# A helical minibinder against a cyclic nucleotide-binding domain

A loop phenylalanine, met by both binder helices, stood out in the site on the target, a cyclic nucleotide-binding domain-containing protein from Campylobacterales. The site also took in a largely hydrophobic helical face and several charged residues.

Target sequence: MSFALENLDFFKDCDPQKLSKLSSTAKYKPYNASDILVYEEDDINRVYFLVDGEVKLYKVDRFDNEIFLYTLCNQTLLTDIGSFECHTISCFSNIEFLVPSHVVSFDLKIFKEVVQTDLSLLINLVNILADQKHRVDCMVSMGMVFDVTAKVAKMLHDHLDLYNQLKKQEISYRLNIQPATLSRVLAKFMRKGLIEEQDHKTVVLQREELTRYFNEGL

Starting binder, 65 residues: SENEANKRFLKRLSKILEELLQKLEKGKKEAKGPEDYVKAVVAALREFFRKSREIRKIYREERAQ

Co-folded model of the target and the binder:
Amino acid sequence: MSFALENLDFFKDCDPQKLSKLSSTAKYKPYNASDILVYEEDDINRVYFLVDGEVKLYKVDRFDNEIFLYTLCNQTLLTDIGSFECHTISCFSNIEFLVPSHVVSFDLKIFKEVVQTDLSLLINLVNILADQKHRVDCMVSMGMVFDVTAKVAKMLHDHLDLYNQLKKQEISYRLNIQPATLSRVLAKFMRKGLIEEQDHKTVVLQREELTRYFNEGL
Amino acid sequence: SENEANKRFLKRLSKILEELLQKLEKGKKEAKGPEDYVKAVVAALREFFRKSREIRKIYREERAQ
Repeated sequence: MSFALENLDFFKDCDPQKLSKLSSTAKYKPYNASDILVYEEDDINRVYFLVDGEVKLYKVDRFDNEIFLYTLCNQTLLTDIGSFECHTISCFSNIEFLVPSHVVSFDLKIFKEVVQTDLSLLINLVNILADQKHRVDCMVSMGMVFDVTAKVAKMLHDHLDLYNQLKKQEISYRLNIQPATLSRVLAKFMRKGLIEEQDHKTVVLQREELTRYFNEGL
Repeated sequence: SENEANKRFLKRLSKILEELLQKLEKGKKEAKGPEDYVKAVVAALREFFRKSREIRKIYREERAQ
């Protein structure tokens, strides 16, 4: 398959000679839905970049329960870079494709060398890391601060369209709660007049009141 | 537990990411030209990756318990 890195937004402004060096190690590969790119704790020596498609990131606990972290789509890095001194990266989570996707991968050492020397790639890496900061903060909130009711309120408040696209079982999975627990919280919110069901979709009636469940701090 | 190691790792990662972004914003404000800003970005990223290696080592140790 003919493939040119310069057609990707992340790489389009990179110096041509440096891009050529990176391209010399590039491997372009299609993946099917449900394929797994990497497993938690794998040691890898390549950087994976999602060209198109969507993945979920999750961990598996000792009881074989999946613990959902987040999804990634659009053009972005799928794996960390690690430190500049390391030759491999230990994967924090499993990465599984949700839809047919295309990935380009690069030799880790070469990627690090090229990125450090090209301003456009440095800026694009910074933007990816800023996005990662937001995701990490959300994971900290979901795992350390939010109770079940707060998790549901937050999703309804910030991601209602996504909520309405997903089956209740998938919502429960992404929030790391039991389906019965989700049902009980939704019933509570309906009783309080915060939401209602309209033609098989949830409508938020009192959006500002939902914030009280996740904005209290401490 | 593995869950507690994961939580501590994510909290440490959030902290070093915040430090990185603060250094980049400072470098952007203080840079006297494009070359000066590139030096600031490279320095900030090098420190971030150094700290990232440290917290990953801690994570592996805590998870191995």

All structures and effects on binding were computed, not measured. Each variant was made from the template, meaning the best design so far, and compared with it. Edited positions always belong to the binder.

## The helical face and the D80 loop

Changing L to I at position 17 and R to P at position 53 was likely very detrimental to binding. In the template, binder L17 lay against target L129, Q132 and K133, and binder R53 against target S83 and C86. The variant could not be placed reliably. Proline may have disrupted the second helix, but its effect was not isolated.

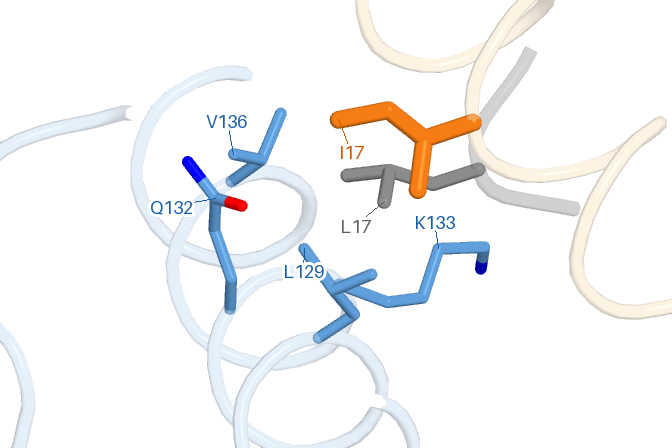
L to I at position 17, overlaid on the template's pose, with the old side chain gray, the new one orange and target L129, Q132, K133 and V136 blue. In every panel, a dashed line is a polar contact in that particular model; a bond that most other predictions lack is treated as absent in the text.

Carrying R to M at position 53 and R to I at position 56, the binder was predicted to be severely impaired. No dependable binding arrangement emerged. Binder R56 had formed a salt bridge with target D80, which isoleucine cannot do, though replacing R53 may also have mattered.

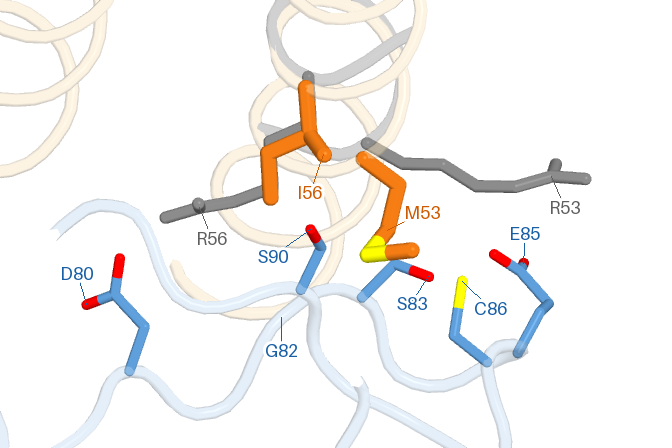
R to M at position 53 and R to I at position 56, overlaid on the template's pose near target D80, S83 and C86.

Given L to Y at position 17, the variant was expected to fall short of the template. Its placement was uncertain. The space by target L129, Q132 and K133 may suit leucine's particular shape, which would also fit the earlier isoleucine variant. The starting design remained the template.

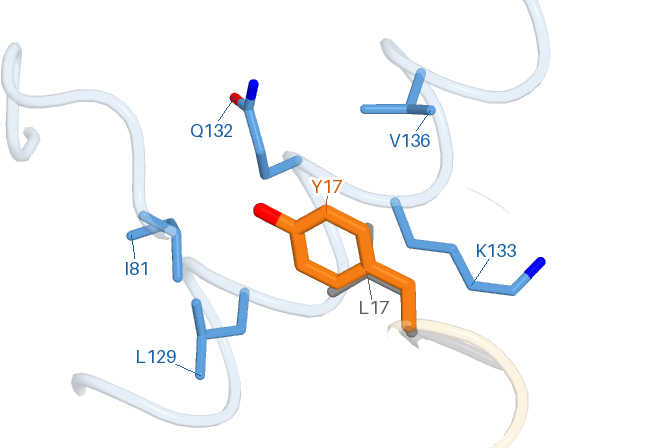
L to Y at position 17, near target I81, L129, Q132 and K133.

## From the L119 edge to the D80 loop

After P to D at position 34 and V to A at position 38, the modelled interface was plausibly more stable. Binder P34 had made no steady contact, whereas D34 rested against target L119. Binder V38 had pressed on that leucine, while A38 only grazed target L119 and L122. Aspartate suits the start of a helix and alanine favors helices, so the second helix may have seated better. Both edits entered the template.

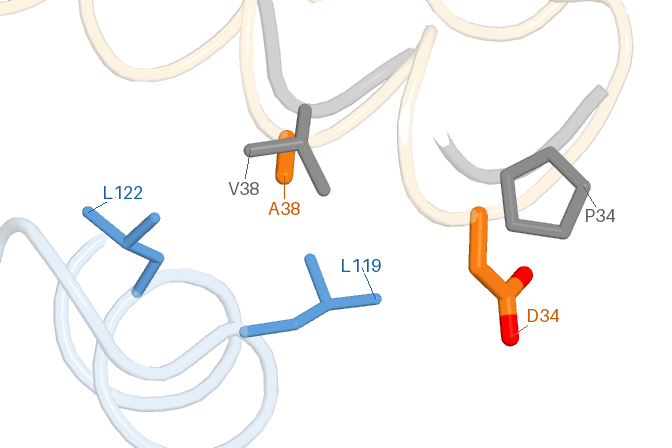
P to D at position 34 and V to A at position 38, beside target L119 and L122.

With L to F at position 45 and R to Y at position 56, the binder was predicted to hold the target far less firmly. Both old side chains had touched the target only lightly. Binder F45 now met target L122, L125, V126 and L129, and binder Y56 hydrogen-bonded to target D80. However, binder K7, L20 and D34 lost contacts, suggesting that the added bulk shifted the helices.

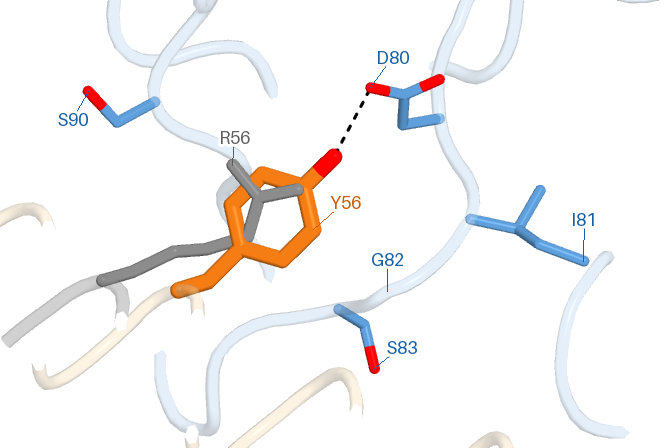
R to Y at position 56, near target D80, G82, S83 and S90.

Changing V to F at position 42 and F to H at position 49 weakened predicted affinity. Position 42 traded target L122 for Q116. Binder H49 kept phenylalanine's loop contacts and added a hydrogen bond to the backbone of target I81. That bond may not have repaid the loss of hydrophobic burial.

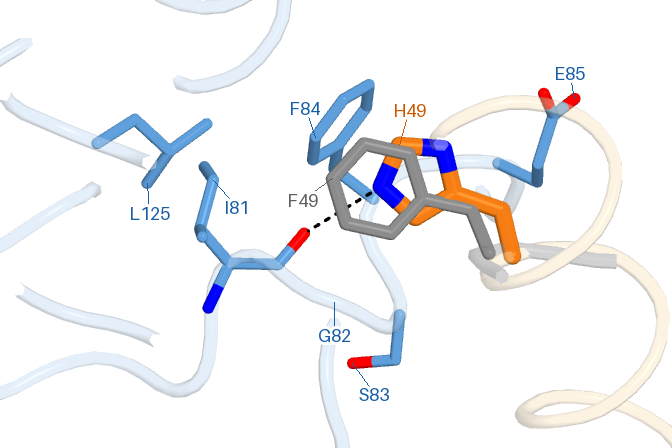
F to H at position 49, beside target I81, G82, F84 and E85.

Changing L to V at position 21 and D to W at position 34 was likely to harm binding greatly. Binder L21 had reached target A130 and K133, but the shorter valine kept only K133. Binder W34 met target L119 as aspartate had, while binder V42 lost target L122. Looser packing along the helical face was a possible cause.

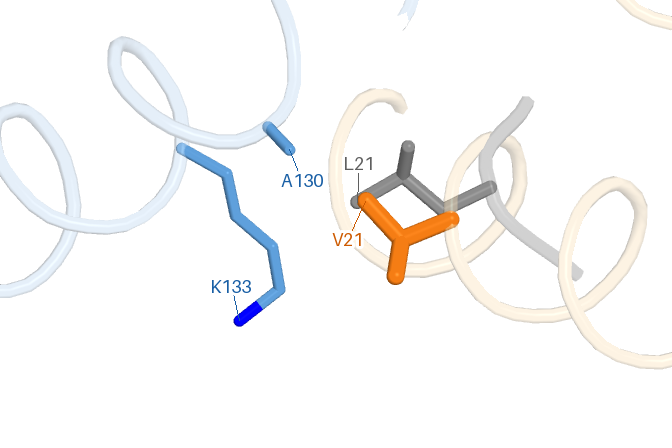
L to V at position 21, beside target A130 and K133.

Carrying S to Q at position 52, the binder was greatly improved in predicted binding. Serine had only brushed target G82, whereas glutamine hydrogen-bonded to target D80. The longer side chain probably brought a donor within reach of the carboxylate. This edit was carried forward.

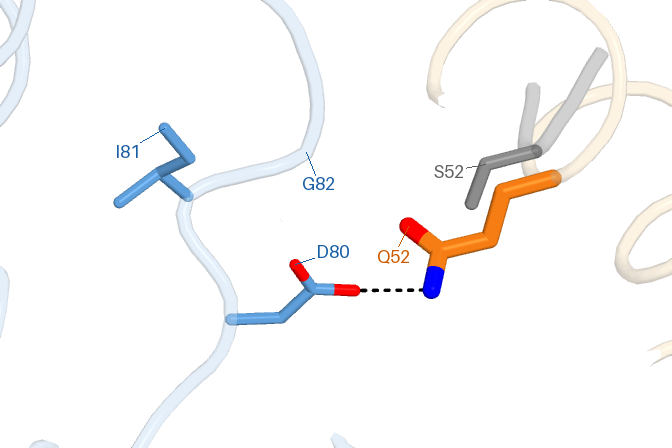
S to Q at position 52, near target D80, I81 and G82.

## Target F92 and the binder's first helix

Given F to I at position 9 and S to Y at position 14, the variant was expected to fall far short of the template. Position 9 still touched target F92. Binder S14 had hydrogen-bonded to target D137, while tyrosine merely lay against K133 and D137. Binder L10 and L20 lost contacts, although R60 gained polar ones. The missing serine bond and altered packing may both have contributed.

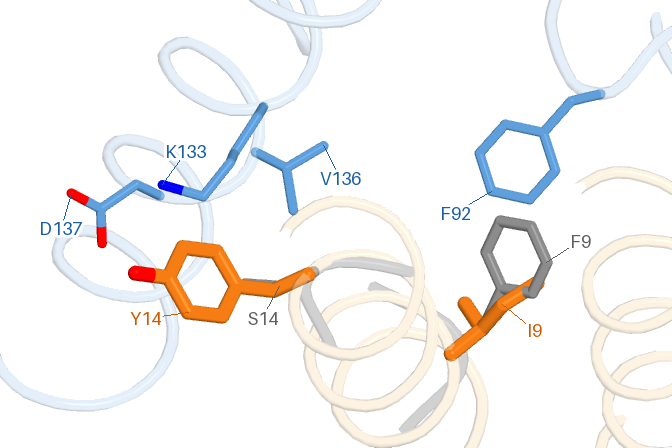
F to I at position 9 and S to Y at position 14, with target F92, K133 and D137.

After F to V at position 9 and L to I at position 20, the computed interface was plausibly less stable. Valine still met target F92, but binder L10 no longer did, and position 20 lost target L129. Binder E2 also approached the like-charged target D61. Both new side chains branch near the backbone, which may have cost reach and helix stability.

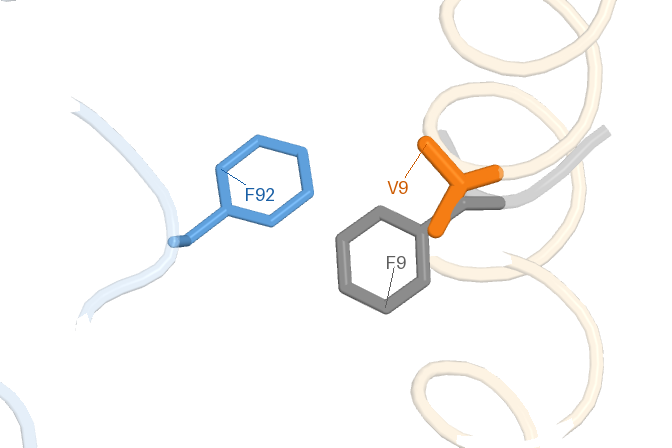
F to V at position 9, beside target F92.

With F to Y at position 9 and Y to F at position 59, the binder was predicted to hold the target about as firmly. Both rings stayed against target F92, while position 59 lost its hydrogen bond to target K59. The rings appeared to matter more than the hydroxyls. The template was unchanged.

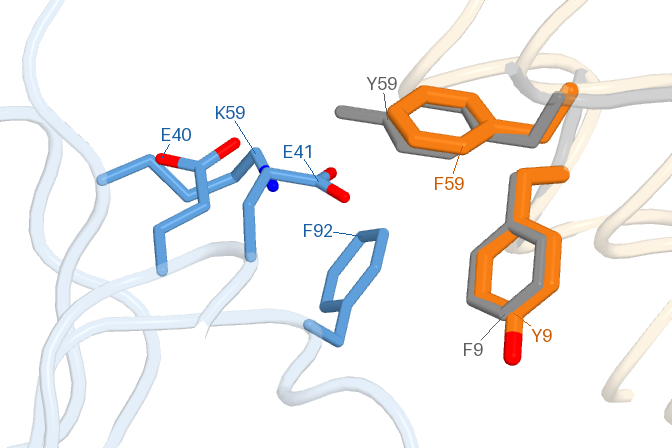
F to Y at position 9 and Y to F at position 59, near target K59 and F92.

Changing N to L at position 6 and K to L at position 7 improved predicted affinity. Position 6 kept target K59 and added F92. Position 7 stayed against target G143 and M144 but gave up a hydrogen bond to the G143 backbone. Elsewhere, binder K11, V42 and Y59 gained contacts, while L10 lost target F92. Leucine probably suited both the helix and these nonpolar surfaces. The pair joined the template.

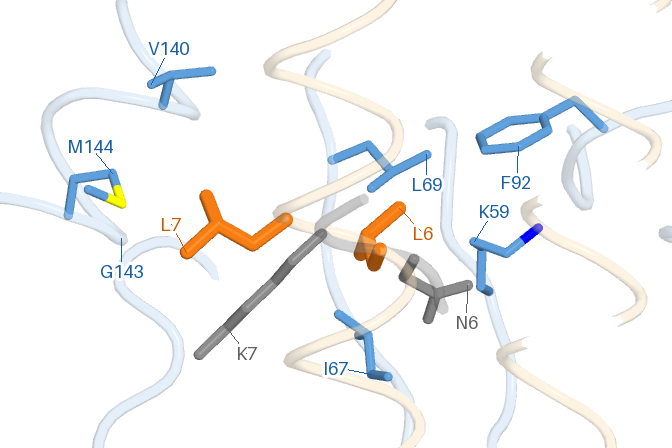
N to L at position 6 and K to L at position 7, with target K59, F92, G143 and M144.

## Along the binder's second helix

Changing R to S at position 46 and F to Y at position 49 was likely neutral for binding. Binder R46 had lain on target F84, with a salt bridge to E85 and a hydrogen bond to Q116; serine only skimmed F84. Binder Y49 retained target I81, G82 and S83 but not F84. The contacts did not explain why these losses cost so little. Neither edit was kept.

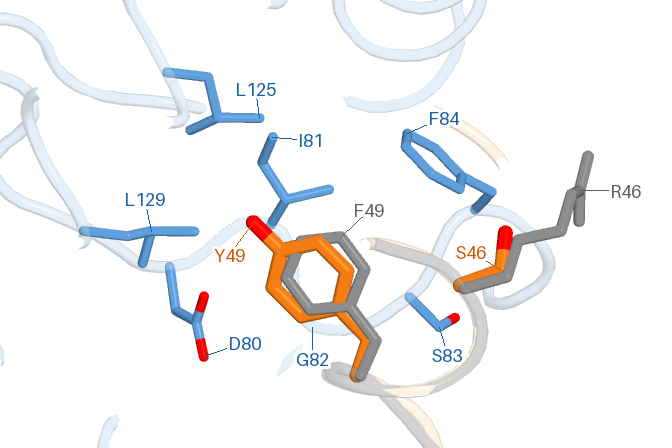
R to S at position 46 and F to Y at position 49, near target I81, G82, S83 and F84.

Carrying A to Y at position 38 and R to Q at position 60, the binder was essentially unchanged in predicted binding. Position 38 moved from target L119 to Q116, T117 and L122, hydrogen-bonding to the Q116 backbone. Position 60 lost its salt bridge with target E41, and binder V42 lost its packing. Gains and losses may have cancelled, and the template stood.

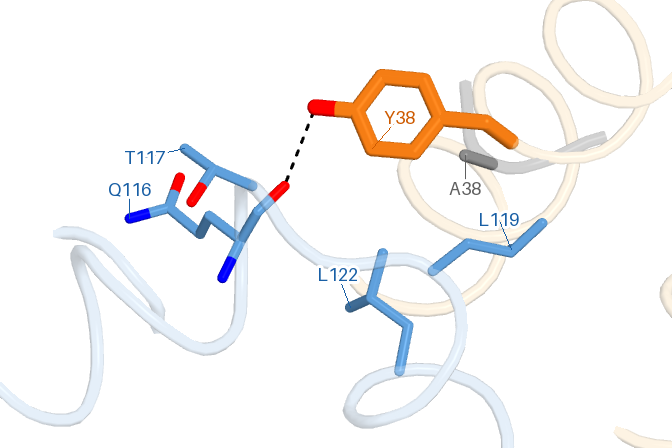
A to Y at position 38, among target Q116, T117, L119 and L122.

Given Q to K at position 52, the variant was expected to roughly equal the template. A salt bridge replaced the hydrogen bond to target D80, suggesting that reaching this aspartate with a donor mattered more than charge. Glutamine was retained.

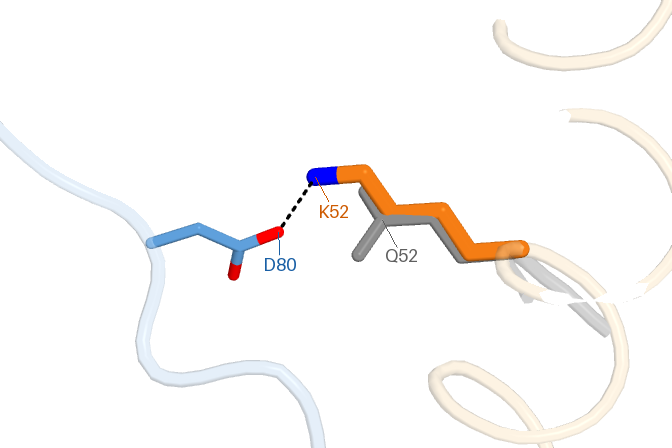
Q to K at position 52, beside target D80.

## The whole interface

The best design carried L6, L7, D34, A38 and Q52, and was predicted to bind far better than the start.

Final sequence: SENEALLRFLKRLSKILEELLQKLEKGKKEAKGDEDYAKAVVAALREFFRKQREIRKIYREERAQ

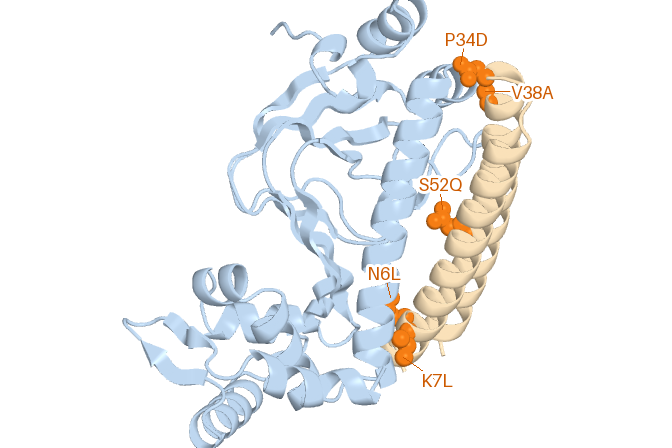
The final complex, with the target pale blue, the binder pale orange and side chains that differ from the start as orange spheres.

The predictions favored a long polar donor, glutamine or lysine, at binder position 52 facing target D80. They also favored leucines at positions 6 and 7 against target F92 and M144, and aspartate with alanine at positions 34 and 38 by target L119, each supported as a pair. Leucine was preferred over tyrosine at position 17, while the aromatic rings at positions 9 and 59 could be exchanged around target F92.

Less directly, combined edits argued for keeping binder L20, L21, V42 and L45 along the hydrophobic face, binder S14 opposite target D137, phenylalanine or tyrosine at position 49, and arginines at positions 53 and 56. The predictions disfavored variants with a mid-helix proline, isoleucine or valine replacing the first helix's contact residues, or large rings at positions 14, 17, 34, 42, 45 or 56, even when those rings made new contacts.